Engineer: The target is a DinB-like domain-containing protein from Bacteria candidate phyla: MNFQERVIQMTSRNMEDLFRSARAVPKDKLEWKPVNNGRSALDQLQECAQAPTWFLSMLETRKPPQFDKDLMEKARAERATWKTIDECENVCRKNSERLFEVIKKFPDKDLDVKIALPFGKGMVMSMADIAMAHYWNTTYHLGQINFIQTLYGDLEMH

The starting minibinder is: GLDFLDDLDDGDLDTLEELFFLLFRYYNNVDVIGDDEEAEAALQAAEDVIEDNDISDDSVAEIVDVLEEIFSSEDFSPQGFFRFWDLLF

Predicted structure:
Amino acid sequence: MNFQERVIQMTSRNMEDLFRSARAVPKDKLEWKPVNNGRSALDQLQECAQAPTWFLSMLETRKPPQFDKDLMEKARAERATWKTIDECENVCRKNSERLFEVIKKFPDKDLDVKIALPFGKGMVMSMADIAMAHYWNTTYHLGQINFIQTLYGDLEMH
Amino acid sequence: GLDFLDDLDDGDLDTLEELFFLLFRYYNNVDVIGDDEEAEAALQAAEDVIEDNDISDDSVAEIVDVLEEIFSSEDFSPQGFFRFWDLLF
């Protein structure tokens, strides 16, 4: 199993864990923000569902996105339309299948190509790092959603 | 998310988002790309938005504080990626 196949396998497992755990969040807690300016479970699922499209674009172009107001408004407006866990999962699977097709065919010689993201003095990420980003992002949000669950008293492993 | 913009007293979210991304472009061109002409153009556009919309000094300072936190980070790490990504998305 090469790097590309390993990333796809690990990321697919993370997506299963994310949506299984998220389904334990009751409807009246799905949009609950535990703290001011914190993110609800639904907001985080929406972001995870959309994120593969950004990572796919960076892999295909070998360039950072041009972050501007119009691009970001359109992105937020699109993901805000996904109102249920099932809808977020369906979108996430669709976008991830496209991402995984690109990762599977990604040339080994290009895995060390680097870009600078607009963070610090240029946050340098390789294409290998970008290929891992959906795994990292789903892990991060799974942890935050599990923490939200503990805040309303759910201590079970789902 | 840019939800901190909702808490600013100036009330026009579209304008505050435009200001945020103009200043974001300024910092990116100063700290990452090194394009002085694009940096000056972005800064001038940001100053025009501030003046044209009477954006308060307190609101500008909050936006600058967030951007300086973003652009003061030094090395790639998973934490840096999550802070960047979580802020923008």
């Amino acid at each position: 199993m090469n790097f590309q196949e390993r990333v796809i396998q690990m990321t697919s497992r993370n997506m299963e864990d994310l949506f299984r755990s998220a389904r334990a969040v009751p409807k009246d807690k799905l949009e609950w923000k535990p703290v001011n300016n914190g993110r609800s479970a639904l907001d985080q699922l929406q972001e995870c569902a959309q994120a593969p499209t950004w990572f796919l674009s960076m892999l295909e172009t070998r360039k950072p996105p041009q972050f501007d107001k119009d691009l970001m408004e359109k992105a937020r407006a699109e993901r805000a339309t996904w109102k249920t866990i099932d809808e977020c999962e369906n979108v996430c699977r669709k976008n991830s299948e496209r991402l995984f097709e690109v990762i599977k065919k990604f040339p080994d010689k290009d895995l060390d190509v680097k870009i600078a993201l607009p963070f610090g003095k240029g946050m340098v990420m390789s294409m290998a790092d970008i290929a891992m980003a959906h795994y990292w992002n789903t892990t991060y949000h799974l942890g935050q959603i599990n923490f939200i669950q503990t805040l309303y008293g759910d201590l079970e492993m789902h | 998310g840019l939800d901190f913009l909702d808490d600013l007293d100036d009330g026009d979210l579209d304008t505050l988002e435009e200001l945020f991304f103009l200043l974001f472009r300024y910092y990116n061109n100063v700290d990452v790309i090194g394009d002085d002409e694009e940096a000056e153009a972005a800064l001038q556009a940001a100053e025009d938005v501030i003046e044209d919309n009477d954006i308060s000094d307190d609101s500008v300072a909050e936006i600058v504080d967030v951007l300086e936190e973003i652009f003061s980070s030094e090395d790639f790490s998973p934490q840096g990626f999550f802070r960047f990504w979580d802020l923008l998305f």

Analyst: Every structure and binding outcome here is computed, not measured.

Engineer: The first mutant changes binder leucine 2 to proline and phenylalanine 82 to aspartate. Leu2 has no steady contact; Phe82 rests against target Trp136 and Tyr140. What is that likely to do to binding?

Analyst: Likely diminish it greatly, with no reliable complex predicted. Burying a charge against aromatic rings is probably costly, though the proline may contribute.

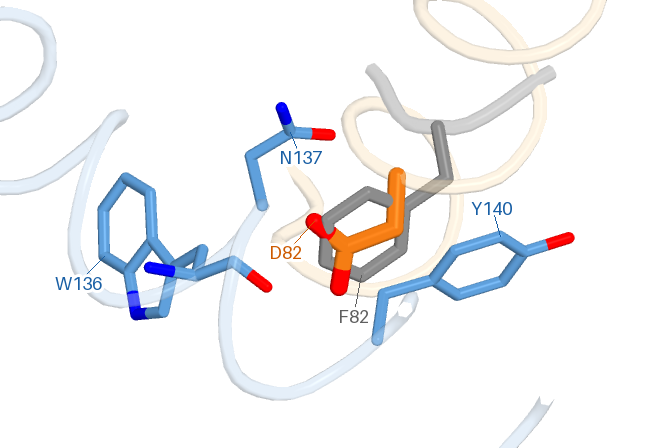
Phenylalanine 82 to aspartate near target Trp136 and Tyr140, with the old side chain gray, the new orange and target residues blue. Throughout, dashed lines are the polar contacts of just the one model drawn; the description keeps to bonds found in a majority of the models.

Engineer: Take aspartate 14 to glutamate and tryptophan 85 to phenylalanine. Asp14 sits near the target's like-charged Glu73; Trp85 hydrogen-bonds to target Glu47 and touches Trp54, Phe55 and Met58. Would this outcompete the starting design?

Analyst: No, it is predicted to lose badly, with no dependable placement. Phenylalanine is smaller and lacks the indole NH, so it may sacrifice both packing and the hydrogen bond.

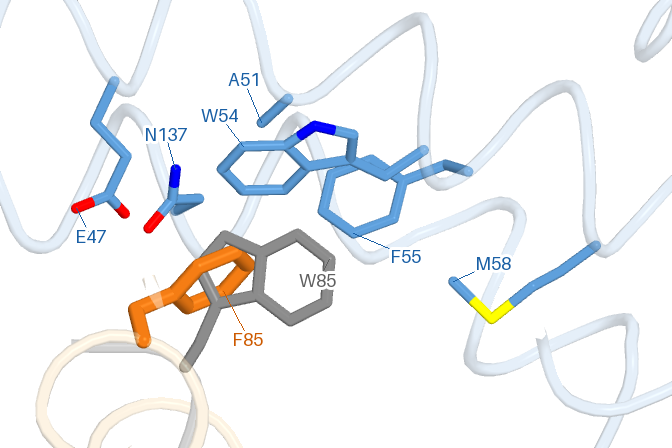
Tryptophan 85 to phenylalanine beside target Glu47, Trp54 and Phe55.

Engineer: Consider phenylalanine 21, isoleucine 70 and phenylalanine 82 each to valine, plus aspartate 86 to serine. On the target, Phe21 touches Phe67, Asp68, Lys69 and Met72, Ile70 meets Phe119 and Gly120, Phe82 covers Trp136 and Tyr140, and Asp86 pairs with Arg39. Does binding improve, suffer or hold?

Analyst: It likely suffers, and the model finds no convincing arrangement. Shrinking three hydrophobic side chains and removing a salt bridge probably weakens several sites together.

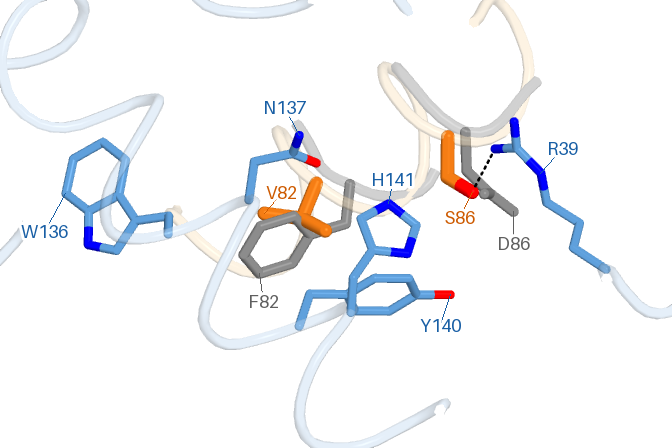
Phenylalanine 82 to valine and aspartate 86 to serine near target Arg39, Trp136 and Tyr140.

Engineer: What might phenylalanine 21 to tryptophan and phenylalanine 24 to glycine do? Both touch target Phe67, and Phe24 also reaches Pro118.

Analyst: Likely diminish binding; the docking becomes uncertain. Glycine removes a ring and destabilizes helices, while tryptophan may crowd its site.

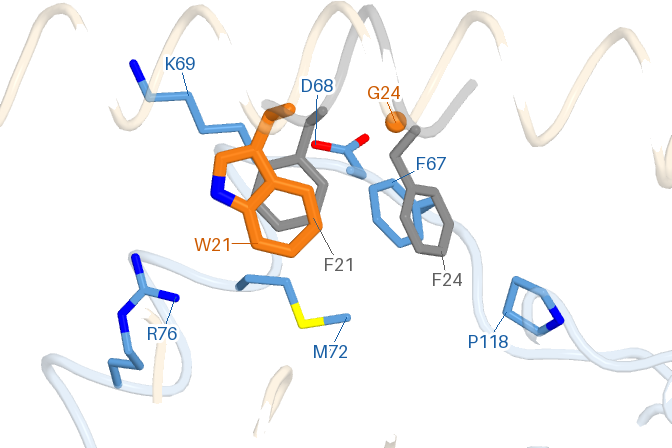
Phenylalanine 21 to tryptophan and phenylalanine 24 to glycine around target Phe67, Met72 and Pro118.

Engineer: Would phenylalanine 4 to leucine with phenylalanine 82 to tyrosine beat the starting design? Phe4 grazes target Asn37; Phe82 lies on Trp136 and Tyr140.

Analyst: No, it is expected to fall far behind, without a trustworthy complex. The added hydroxyl may fit poorly, or Phe4 may support the fold; the contacts don't settle it.

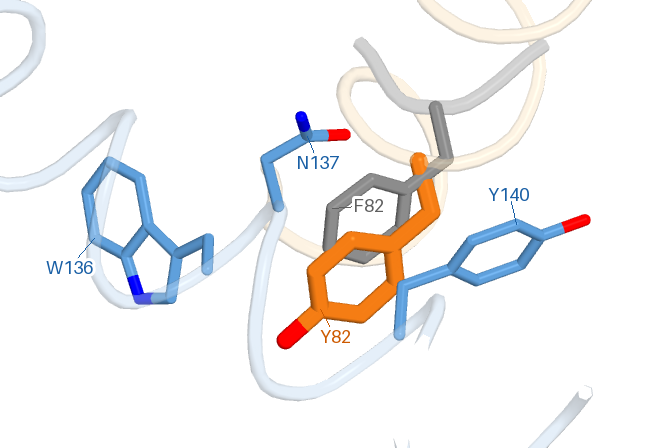
Phenylalanine 82 to tyrosine beside target Trp136, Asn137 and Tyr140.

Engineer: Estimate the effect of serine 73 to proline and phenylalanine 76 to glutamine. In this binder loop, Ser73 touches target Phe119, and Phe76 contacts Met123, Met125 and Trp136.

Analyst: Predicted binding improves, making this the current lead. Pro73 meets target Lys121, Gln76 skims residues 119 to 123, and binder Phe82 trades Tyr140 for Ala133. Proline may stiffen the loop enough to offset the lost aromatic packing.

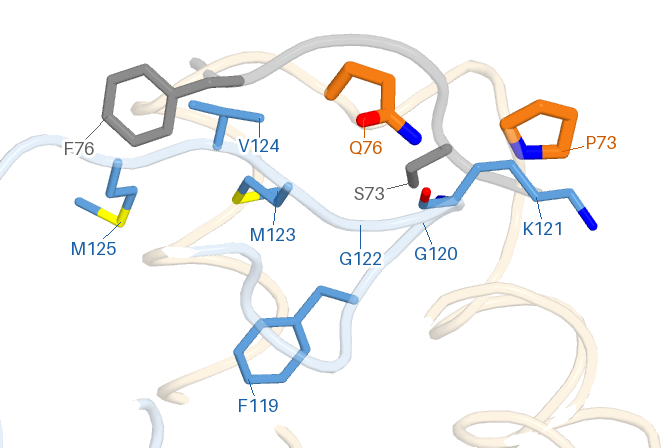
Serine 73 to proline and phenylalanine 76 to glutamine along target Phe119 to Met125.

Engineer: What about phenylalanine 81 to tyrosine and phenylalanine 82 to tryptophan? Phe81 sits among target Leu117, Phe119, Met123 and Met125; Phe82 touches Ala133, Trp136 and Asn137.

Analyst: They likely diminish binding. Trp82 gains a hydrogen bond to target Asn137, but Tyr81 keeps only the two methionines. That greasy pocket may not accommodate a hydroxyl.

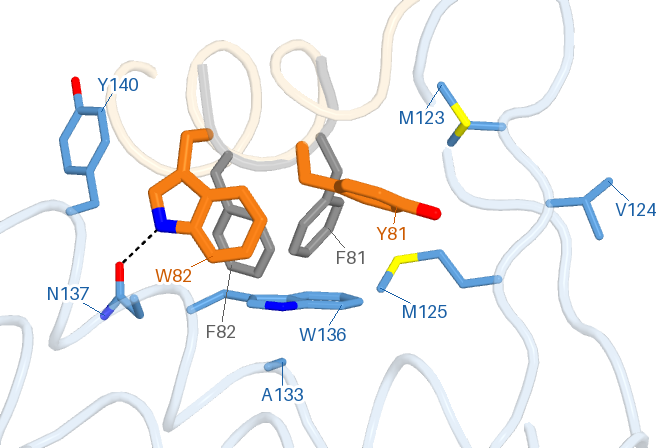
Phenylalanine 81 to tyrosine and phenylalanine 82 to tryptophan near target Met123, Met125 and Asn137.

Engineer: Would serine 77 to tyrosine with tryptophan 85 to threonine outcompete the current lead? Ser77 brushes target Met123; Trp85 still engages Glu47, Trp54, Phe55 and Met58.

Analyst: No, plausibly it would lose. Tyr77 reaches target Met123, Met125, Asp129 and Trp136, but Thr85 makes only glancing contact and binder Phe81 loses packing. The new ring apparently cannot make up for the missing indole.

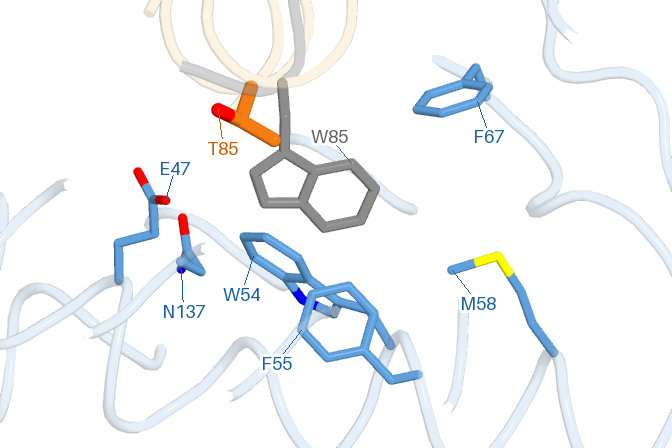
Tryptophan 85 to threonine beside target Glu47, Trp54 and Phe55.

Engineer: Assess aspartate 31 to asparagine, phenylalanine 81 to leucine, phenylalanine 84 to methionine and leucine 88 to histidine. Asp31 salt-bridges target Lys121, the other three all touch Phe119, and Leu88 also meets Phe67.

Analyst: They likely impair binding severely, and the binder shifts position. Asn31 loses the target's Lys121, Leu81 loses Leu117 and Phe119, and His88 loses Phe67, though Met84 adds Gly120 and Met123. Lost charge pairing and packing probably combine.

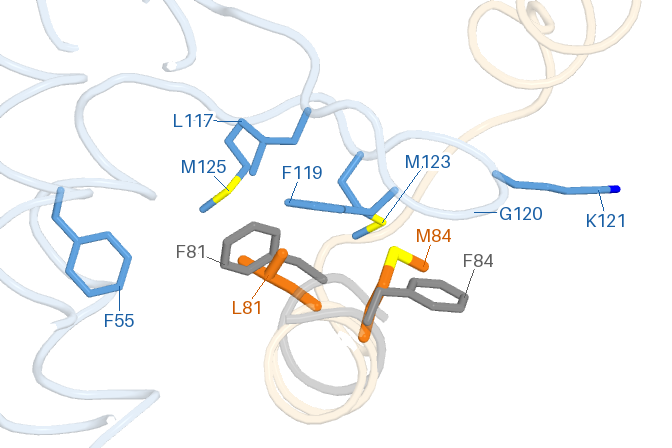
Phenylalanine 81 to leucine and phenylalanine 84 to methionine near target Leu117, Phe119 and Met123.

Engineer: What should we expect from glutamine 76 to aspartate, phenylalanine 82 to methionine, aspartate 86 to asparagine and phenylalanine 89 to asparagine? On the target, Gln76 skims the 119 to 123 loop, Phe82 touches Ala133, Trp136 and Asn137, and Asp86 bonds to Arg39 and Tyr140. Phe89 contacts Glu47, Trp54, Phe67 and Met72.

Analyst: Likely enhanced binding, so this becomes the current lead. Met82 lies along target Trp136, Asn137 and Tyr140, while Asn86 hydrogen-bonds to Arg39, Asn137 and His141. Asn89 sheds hydrophobic contacts but retains the backbone bonds to Arg39 and Arg79; Asp76 makes little contact. Flexible methionine and polar amides may suit this partly polar surface, though no substitution earns credit alone.

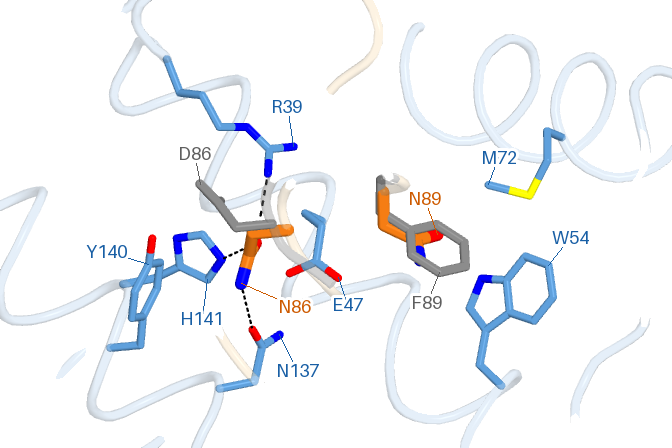
Aspartate 86 and phenylalanine 89 each to asparagine near target Arg39, Glu47 and His141.

Engineer: Would glutamate 18 to lysine with phenylalanine 81 to glutamine do better? Glu18 touches target Lys69; Phe81 now contacts Phe55, Leu117, Phe119, Met123, Met125, Ala133 and Trp136.

Analyst: No, it is predicted to lose heavily. Gln81 merely grazes target Met125, probably too polar for the pocket. Lys18 still meets Lys69, and the like charges may repel.

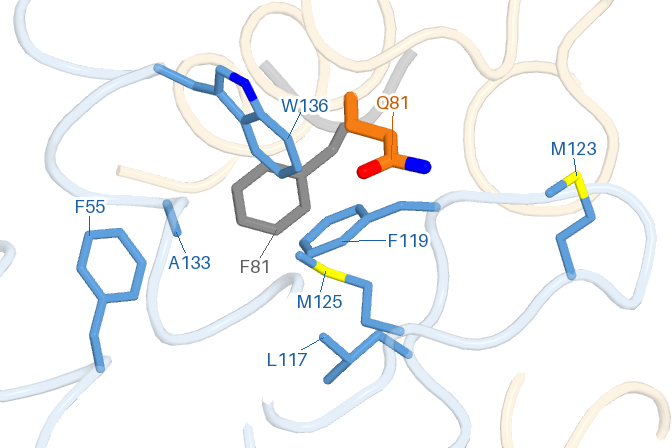
Phenylalanine 81 to glutamine among target Phe55, Phe119 and Met125.

Engineer: Estimate the effect of proline 73 to valine and phenylalanine 84 to isoleucine. Pro73 touches target Lys121; Phe84 touches Phe119 and Met123.

Analyst: Binding likely improves, and this is now the current lead. Val73 and Ile84 both contact target Phe119, and binder Phe71 joins them. Compact branched side chains may nestle better around that ring.

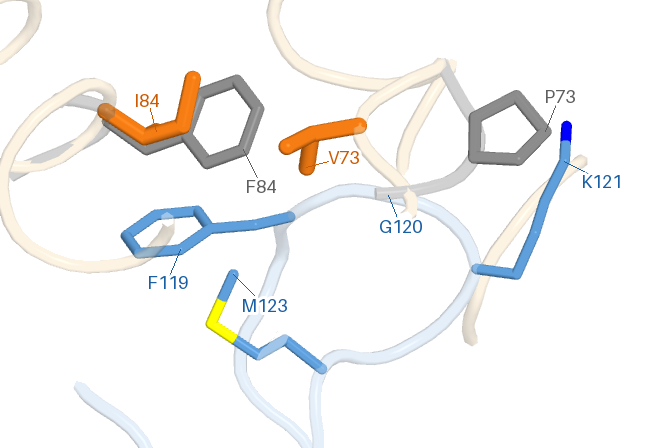
Proline 73 to valine and phenylalanine 84 to isoleucine near target Phe119, Lys121 and Met123.

Engineer: What are glutamate 18 to histidine and phenylalanine 81 to histidine likely to do? Glu18 still meets target Lys69, and Phe81 fills its hydrophobic pocket.

Analyst: Likely diminish binding. His18 keeps its contact, but His81 holds only target Met123 and Met125. Aromaticity seems insufficient when the ring is smaller and polar.

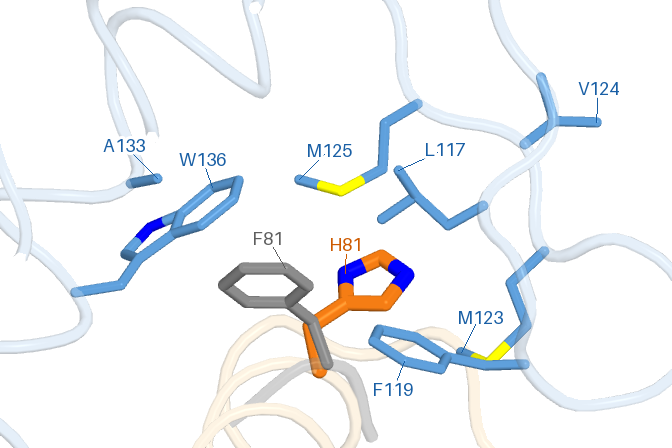
Phenylalanine 81 to histidine among target Phe119, Met123 and Met125.

Engineer: Would glycine 1 to serine with glycine 80 to alanine outcompete the current lead? Gly1 brushes target Arg39, and Gly80 brushes Met123.

Analyst: Yes, plausibly it would, and it takes over as the current lead. Ser1 settles against target Arg39, while binder Val73 exchanges Phe119 packing for a backbone hydrogen bond to Lys121. Ala80 still makes little contact but may steady its helix.

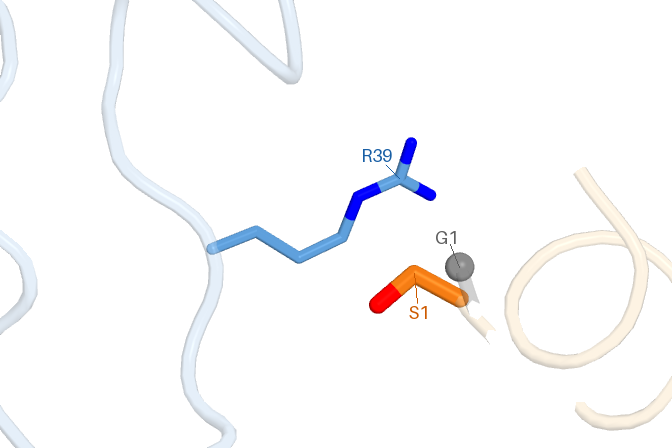
Glycine 1 to serine beside target Arg39.

Engineer: Estimate the effect of aspartate 6 to serine and arginine 25 to glutamine. Neither has a lasting target contact.

Analyst: They likely maintain binding, so the current lead stays. Ser6 remains unengaged, and Gln25 hydrogen-bonds to the backbone of target Phe67, perhaps only replacing a bond to water.

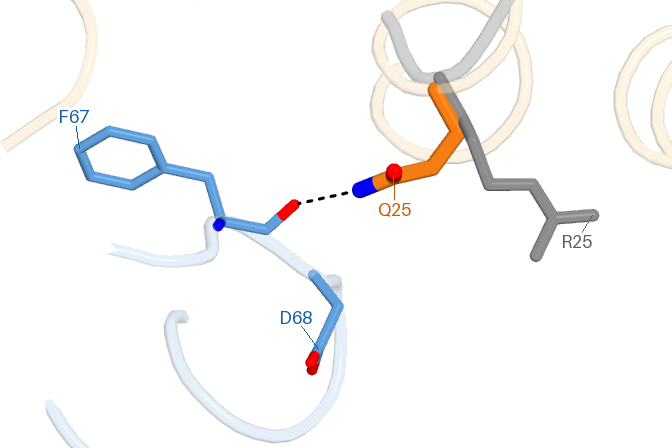
Arginine 25 to glutamine near target Phe67 and Asp68.

Engineer: Which design is best overall?

Analyst: The one carrying Ser1, Val73, Asp76, Ala80, Met82, Ile84, Asn86 and Asn89, confidently modelled and predicted to bind far better than the start: SLDFLDDLDDGDLDTLEELFFLLFRYYNNVDVIGDDEEAEAALQAAEDVIEDNDISDDSVAEIVDVLEEIFSVEDDSPQAFMRIWNLLN

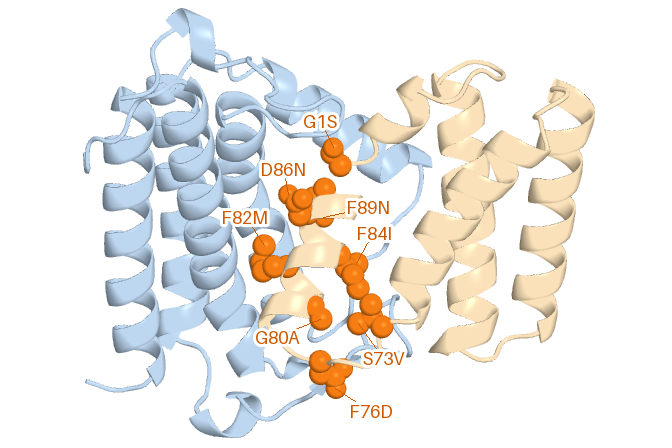
The final complex, with the target pale blue, the binder pale orange and changed side chains as orange spheres.

Engineer: What does this target want from a binder?

Analyst: The predictions favor two aromatic anchors: Phe81 in the pocket lined by target Phe55, Leu117, Phe119 and the methionines, and Trp85 against Trp54 and Phe55, hydrogen-bonded to Glu47. They also favor keeping binder Phe21, Phe24 and Leu88 on target Phe67, and Asp31 paired with Lys121.

Around these, they favor branched hydrophobic residues at binder 73 and 84, methionine at 82, alanine at 80, and polar residues at 1, 76, 86 and 89. They argue against replacing either anchor, shrinking the rings at 21 and 24, or putting aspartate, valine, tyrosine or tryptophan at 82. Since the substitutions come in groups, each individual preference remains an inference.